# Reshaping a minibinder against an archaeal coiled-coil protein

A tyrosine juts from a helix of the target, an archaeal coiled-coil protein from Thermoproteaceae, and nestles among the phenylalanines of a 71-residue helical minibinder.

Target: MSLDVAYLALGELEKLLSQYDEKLKGIEDTWKAFTDSATRTKSNWDADLPKIKVRIDQLKNVVESLKREQEVLLAKRELGLISDKDYQALSAELQKKIEEYQDKLDSLTRKVAEIEARILYLWARALTREYLSKFDLVELEKKIEDAKSAGRIDDETYAKIKQEIDIMKHTWELLSRLSPSGTA

Starting binder: SQEKILEFMLKYSKKSKSIQLKFVARQLEEALKNGDYDKEDVFAFVLFFLTVMYRNGDEDYEEIKEELKSI

Predicted structure:
Amino acid sequence: MSLDVAYLALGELEKLLSQYDEKLKGIEDTWKAFTDSATRTKSNWDADLPKIKVRIDQLKNVVESLKREQEVLLAKRELGLISDKDYQALSAELQKKIEEYQDKLDSLTRKVAEIEARILYLWARALTREYLSKFDLVELEKKIEDAKSAGRIDDETYAKIKQEIDIMKHTWELLSRLSPSGTA
Amino acid sequence: SQEKILEFMLKYSKKSKSIQLKFVARQLEEALKNGDYDKEDVFAFVLFFLTVMYRNGDEDYEEIKEELKSI
Repeated sequence: MSLDVAYLALGELEKLLSQYDEKLKGIEDTWKAFTDSATRTKSNWDADLPKIKVRIDQLKNVVESLKREQEVLLAKRELGLISDKDYQALSAELQKKIEEYQDKLDSLTRKVAEIEARILYLWARALTREYLSKFDLVELEKKIEDAKSAGRIDDETYAKIKQEIDIMKHTWELLSRLSPSGTA
Repeated sequence: SQEKILEFMLKYSKKSKSIQLKFVARQLEEALKNGDYDKEDVFAFVLFFLTVMYRNGDEDYEEIKEELKSI
């Protein structure tokens, strides 16, 4: 024990311990805020993702349409309906458009995948702390079944939640088989 | 063992063309390199890995899910 701690007055010791209690409460609040934010962000992402996929599919259709237009242009040249000079100019401009839209499509597709991976990672980290410390999957499953029966969630939402619960159950069973370090 | 579970997921994730699984692989590489992981970290990685595989529609999902159990 350090000599400095031994000479602390009782009131000063109580103040020191209170300061640590306040610091710990602050840390605990930050952890809760992270958990809530990660979970809410995933929920929002899951709601938005189908709309995002529709927009990406629309962009894919634009690229495919431009490629079909390029095939028609080539056929016109082969049939003598346009000159080689006109074909080369029109084809170059069309190819530039195709490349521009394809680059945008690739960039957006990459961003969506990267954002999803980051959201799922943070979600998995947040969820692990909450469930491994207070784990009761049986009660969680009951709550979901009750919500379905009461009509509070639709069939699509229920199926998504059930699959997430299935993955959690599988992961828990896997870790339970690792057993607490059976080593003495 | 925990390390073998992480190494299995890394091996699978590294082979994938999926951007999401490449992200999984990067997180796993860092965890294995540092050696600073516990049972909770392994749980989070398994949950993350399987959720990504499921959302990707990976054909191997059920097989890999069961293979993890046998490690």

All structures and outcomes here are computed predictions, plausible but unconfirmed by experiment. Each mutant is built from and compared with the parent sequence, the best design so far.

## R55M and E66R

The binder's Arg55 forms salt bridges with target Asp46, Glu116 and Glu164, while its Glu66 grazes target His170. What do R55M and E66R do?

The mutant ranks lower. Met55 keeps a contact with target Leu120, and Arg66 finds no lasting partner. Losing the charge that suited this acidic patch is the likely cost.

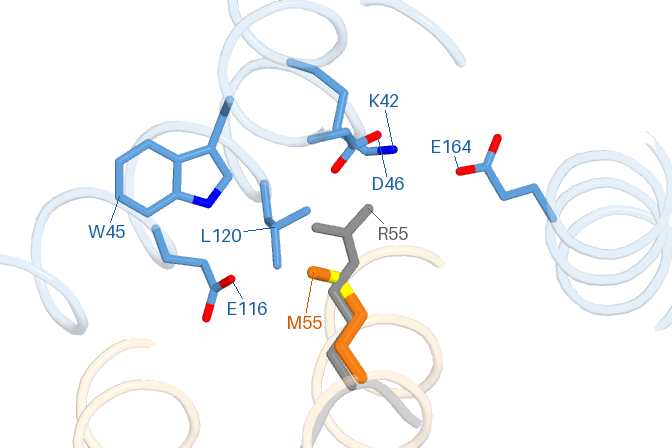
R55M, old side chain gray and new orange, with target residues including Asp46, Glu116 and Glu164 in blue. These views use one predicted model apiece and draw its polar contacts as dashes; the description keeps to bonds found in a majority of the models.

## F43E and Y54S

On binder helix 3, Phe43 lies against target Thr128, Leu132, Thr171, Trp172 and Leu175, and Tyr54 against Gln163. How does removing both rings through F43E and Y54S play out?

The ranking hardly moves. Glu43 packs less but pairs with target Lys134, and Ser54 hydrogen-bonds to Gln163, so polar contacts may offset the loss. The parent sequence stays.

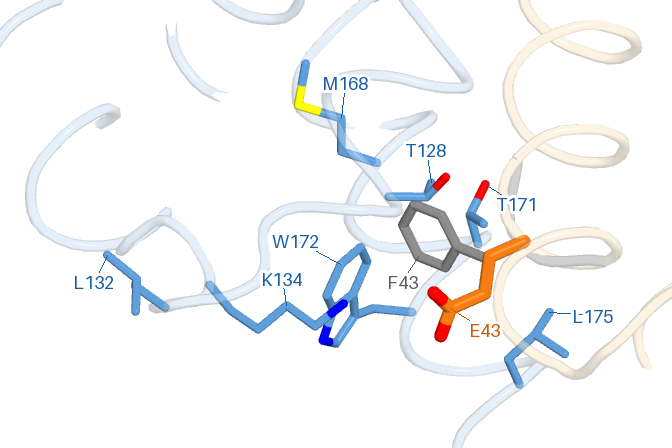
F43E beside target Thr128, Lys134 and Leu175.

## I19K and V46M

Binder Ile19 rests on target Arg110, Ala113 and Glu114, and binder Val46 on Thr171. What follows from I19K and V46M?

These changes are predicted to impair binding, and the binder cannot be placed reliably. Lysine might repel Arg110, or methionine might crowd the interface.

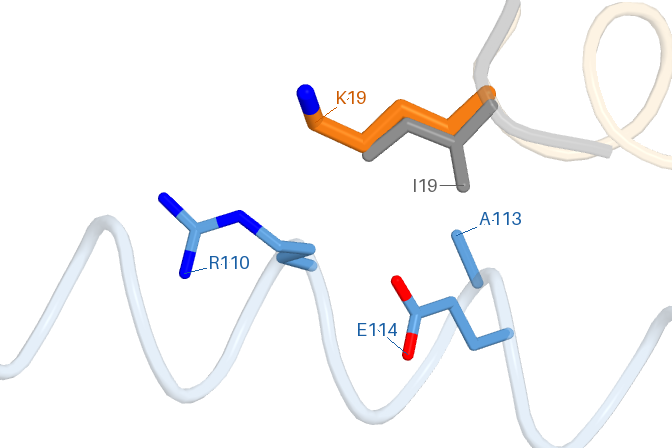
I19K with target Arg110, Ala113 and Glu114.

## E66I and L68V

On binder helix 4, Glu66 brushes target His170 and Leu68 meets target Leu174. Do E66I and L68V matter?

This mutant ranks about level and is not kept. Ile66 has no stable contact and the shorter Val68 scarcely reaches Leu174, suggesting a tolerant edge.

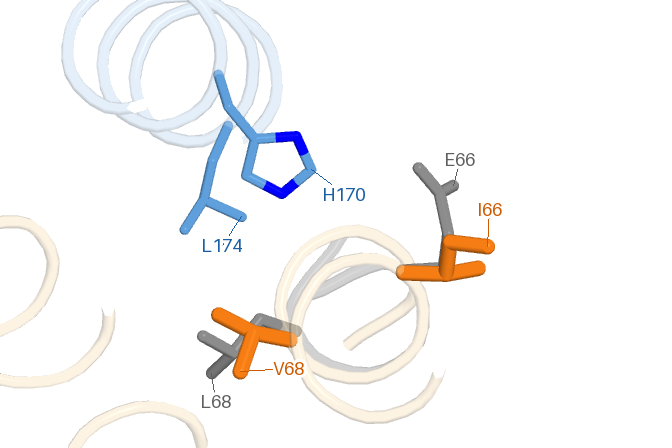
L68V and E66I near target His170 and Leu174.

## Q20E and V42A

Binder Gln20 touches target Ala113 and Ala117 and hydrogen-bonds to Glu116, while binder Val42 meets Leu175. How do Q20E and V42A fare?

The calculation favors them, and both enter the parent sequence. Each position keeps its packing partners, and binder Tyr54 gains target Ile167. Yet Glu20 trades the hydrogen bond for a like charge beside Glu116, so the contacts do not readily explain the gain.

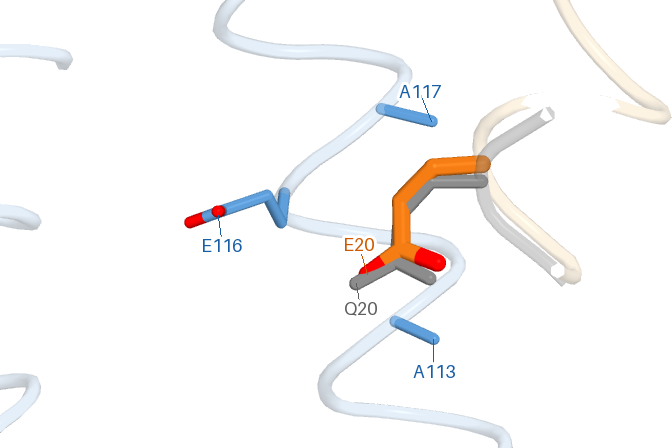
Q20E with target Ala113, Glu116 and Ala117.

## E40Q and D41N

Binder Glu40 leans on target Leu132, and binder Asp41 forms a salt bridge with Arg125. What if E40Q and D41N turn both acids into amides?

The mutant ranks far worse, with no dependable binding geometry. Negative charge near target Arg125 probably helps position the binder, though neither change is tested alone.

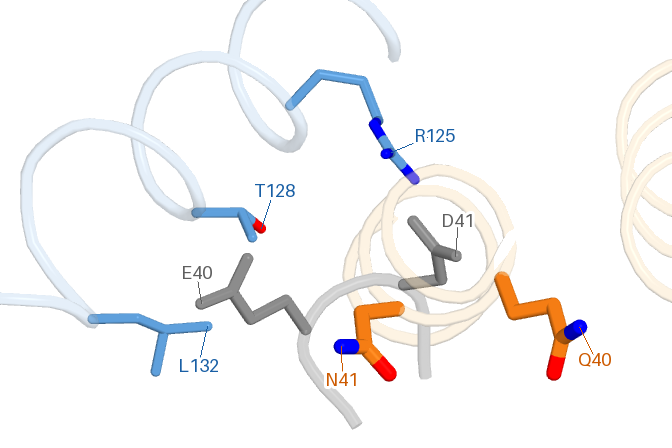
E40Q and D41N overlaid on the earlier design's pose, near target Arg125, Thr128 and Leu132.

## E20N and F48L

Binder Glu20 sits by target Ala113, Glu116 and Ala117, and binder Phe48 against Ala117, Leu120 and Tyr121. Where do E20N and F48L leave the design?

It ranks much the same, and the parent sequence stands. Asn20 makes only faint contact, while Leu48 holds Leu120 and Tyr121, perhaps enough hydrophobic packing without a ring.

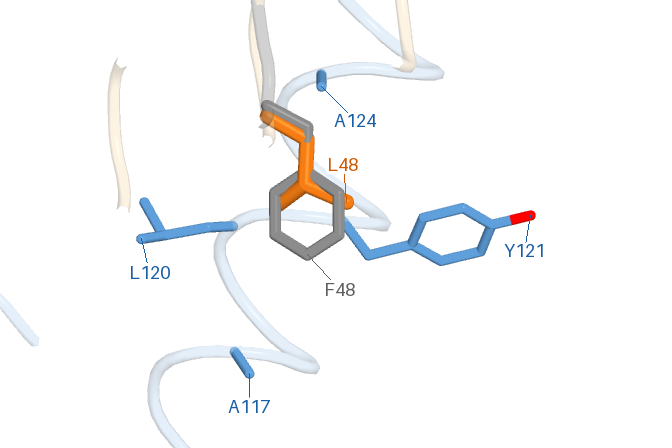
F48L with target Ala117, Leu120 and Tyr121.

## F43W and K69N

Binder Phe43 occupies the patch around target Trp172, while binder Lys69 touches His170 and makes a backbone hydrogen bond with Arg177. What comes of F43W and K69N?

The calculation disfavors the pair. Trp43 gains target Thr128 and Met168 but loses Leu132, and Asn69 retains only the Arg177 bond. Hydrogen bonds to target Gln163 and His170 vanish elsewhere, so the larger ring may shift the binder.

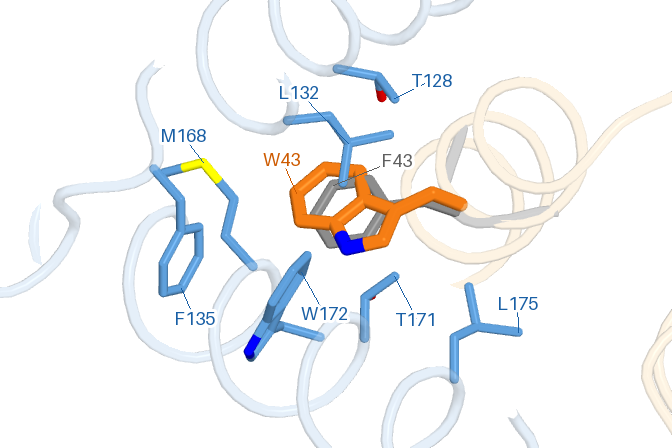
F43W among target Leu132, Met168 and Trp172.

## F43L and L47R

A helical turn beyond Phe43 and its patch, binder Leu47 contacts target Trp123, Ala124, Ile167 and Met168. How are F43L and L47R received?

Together they rank worse. Leu43 exchanges target Trp172 for Leu174, and Arg47 adds target Tyr131 to the old contacts. Burying a charge among hydrophobic residues is a plausible penalty.

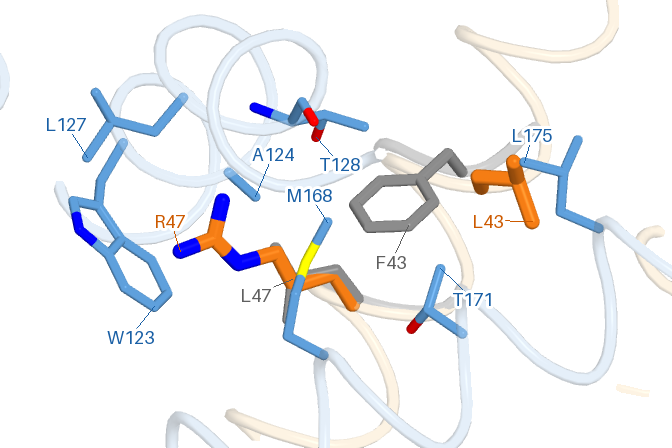
L47R and F43L with target Trp123, Ile167, Met168 and Leu175.

## I19P and K69L

Binder Ile19, in helix 2, faces target Arg110, Ala113 and Glu114, while binder Lys69 reaches His170 and Arg177. What is the effect of I19P and K69L?

Predicted binding is severely impaired, and no trustworthy arrangement emerges. Proline, lacking a backbone NH, may disrupt the helix, although K69L could contribute.

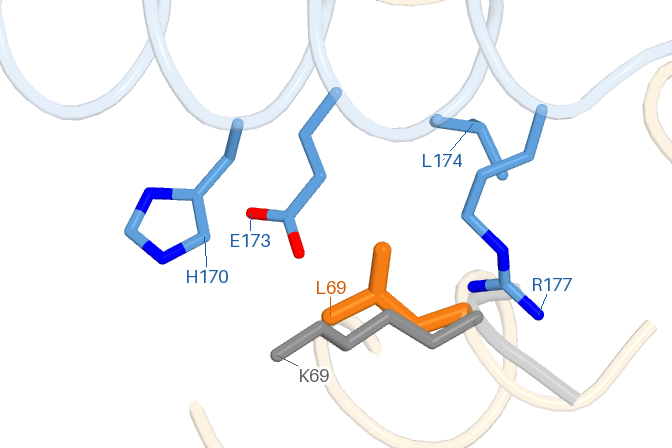
K69L near target His170, Glu173 and Arg177.

## L47F and K69D

Binder Leu47 lies among target Trp123, Ala124, Ile167 and Met168, and binder Lys69 along His170. What happens with L47F and K69D?

The mutant ranks higher and becomes the parent sequence. Phe47 keeps those neighbors and adds target Leu127, while Asp69 hydrogen-bonds to His170. Fuller packing, the new bond or both may outweigh contacts lost elsewhere.

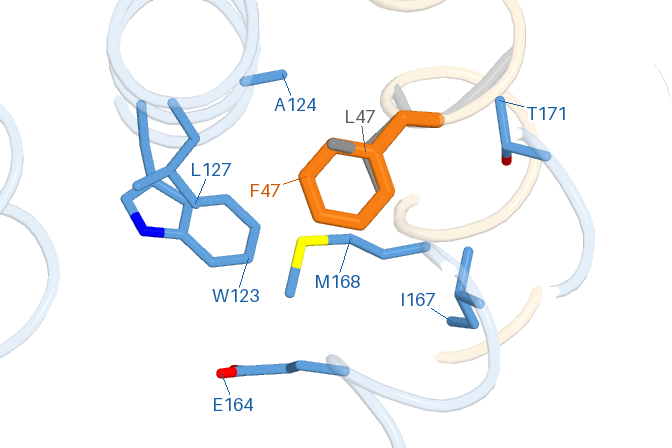
L47F among target Trp123, Leu127, Ile167 and Met168.

## F23Y and F47L

Binder Phe23 covers target Ala117, Arg118 and Tyr121, and binder Phe47 now extends to Leu127. How does F23Y do alongside the reversal F47L?

The combination ranks lower. Tyr23 keeps the same partners, but Leu47 loses Leu127. That fits a preference for a ring at 47, though the added hydroxyl at 23 could also be costly.

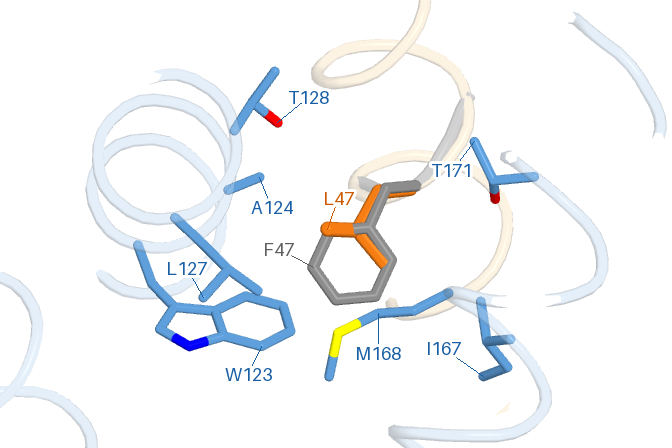
F47L with target Trp123, Leu127 and Met168.

## I5K and R55A

Ile5, on binder helix 1, contacts target Leu174 and Leu178, while binder Arg55 pairs with Asp46 and Glu116. What do I5K and R55A bring?

They are strongly disfavored, leaving the binder's placement uncertain. Alanine cannot form salt bridges and lysine suits leucine neighbors poorly, so either could be responsible.

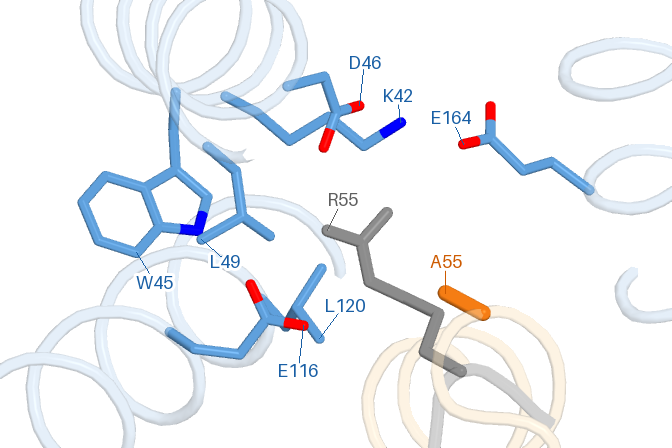
R55A superimposed on the earlier design's pose, near target Asp46, Glu116 and Leu120.

## A44G and Y54R

Binder Ala44 tucks against target Arg125 and Thr128, and binder Tyr54 against Gln163 and Ile167. How do A44G and Y54R compare?

This mutant ranks worse. Arg54 retains both neighbors, whereas Gly44 only skims the target. Glycine may cost both close packing and helix stability.

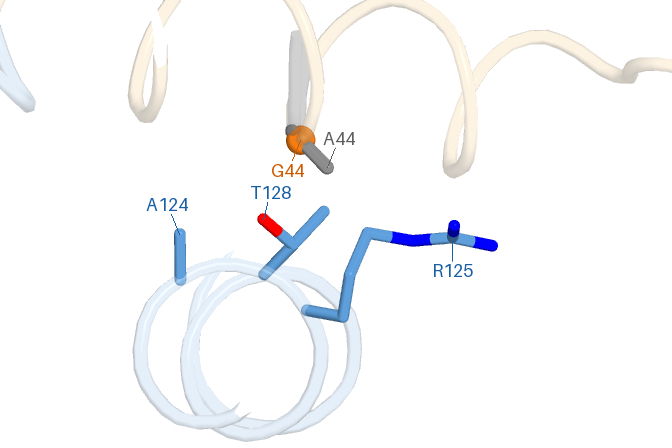
A44G beside target Ala124, Arg125 and Thr128.

## K39F and F43M

Binder Lys39 has no persistent contact in the parent sequence, while Phe43 touches target Thr128, Leu132, Thr171, Trp172 and Leu175. What results from K39F and F43M?

They are predicted to improve binding, and both are kept. Met43 preserves those contacts, and Phe39 settles on target Leu132, Leu175 and Ser176. The ring probably extends the hydrophobic interface, with flexible methionine perhaps accommodating it.

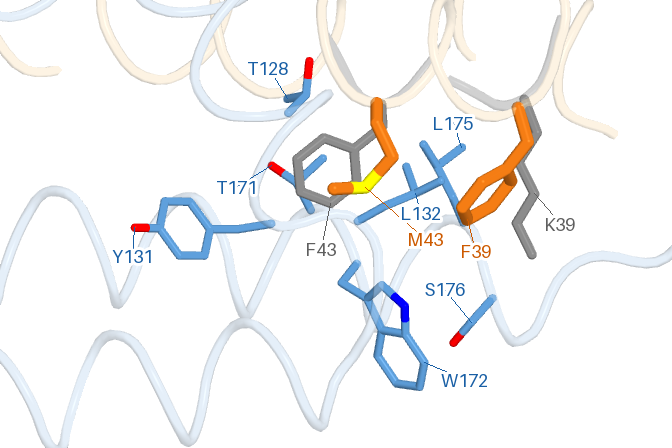
F43M and K39F with target Leu132, Trp172, Leu175 and Ser176.

## What this target wants from a binder

The best design carries Q20E, K39F, V42A, F43M, L47F and K69D, and ranks far higher than the start.

Final binder: SQEKILEFMLKYSKKSKSIELKFVARQLEEALKNGDYDFEDAMAFVFFFLTVMYRNGDEDYEEIKEELDSI

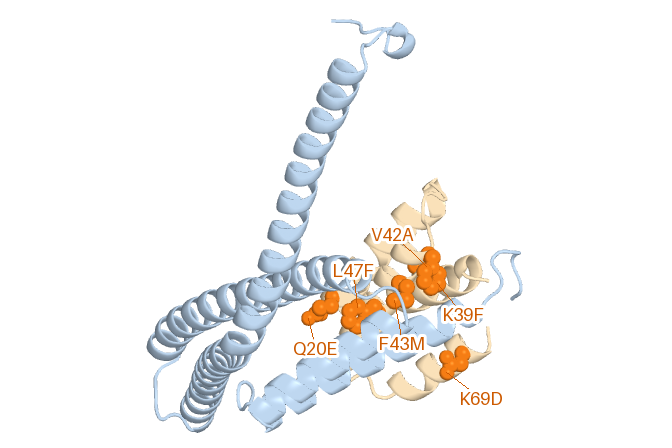
The final complex, target pale blue and binder pale orange, with side chains that differ from the start as orange spheres.

Because changes come in pairs, individual preferences are inferred. The predictions favor a hydrophobic face on binder helix 3: a ring at 39, methionine beside it at 43, alanine at 44 and a ring at 47 reaching target Leu127. Binder Phe23 and Phe48 flank target Tyr121, with leucine apparently tolerated at 48. Around this core, the calculation favors nonpolar binder residues at 5 and 19, acids at 40 and 41 near target Arg125, and arginine at 55 facing target Asp46 and Glu116.

It disfavors mutants that put positive charge at binder positions 5, 19 or 47, remove the salt bridges at 41 or 55, or bring proline or glycine into the contacting helices.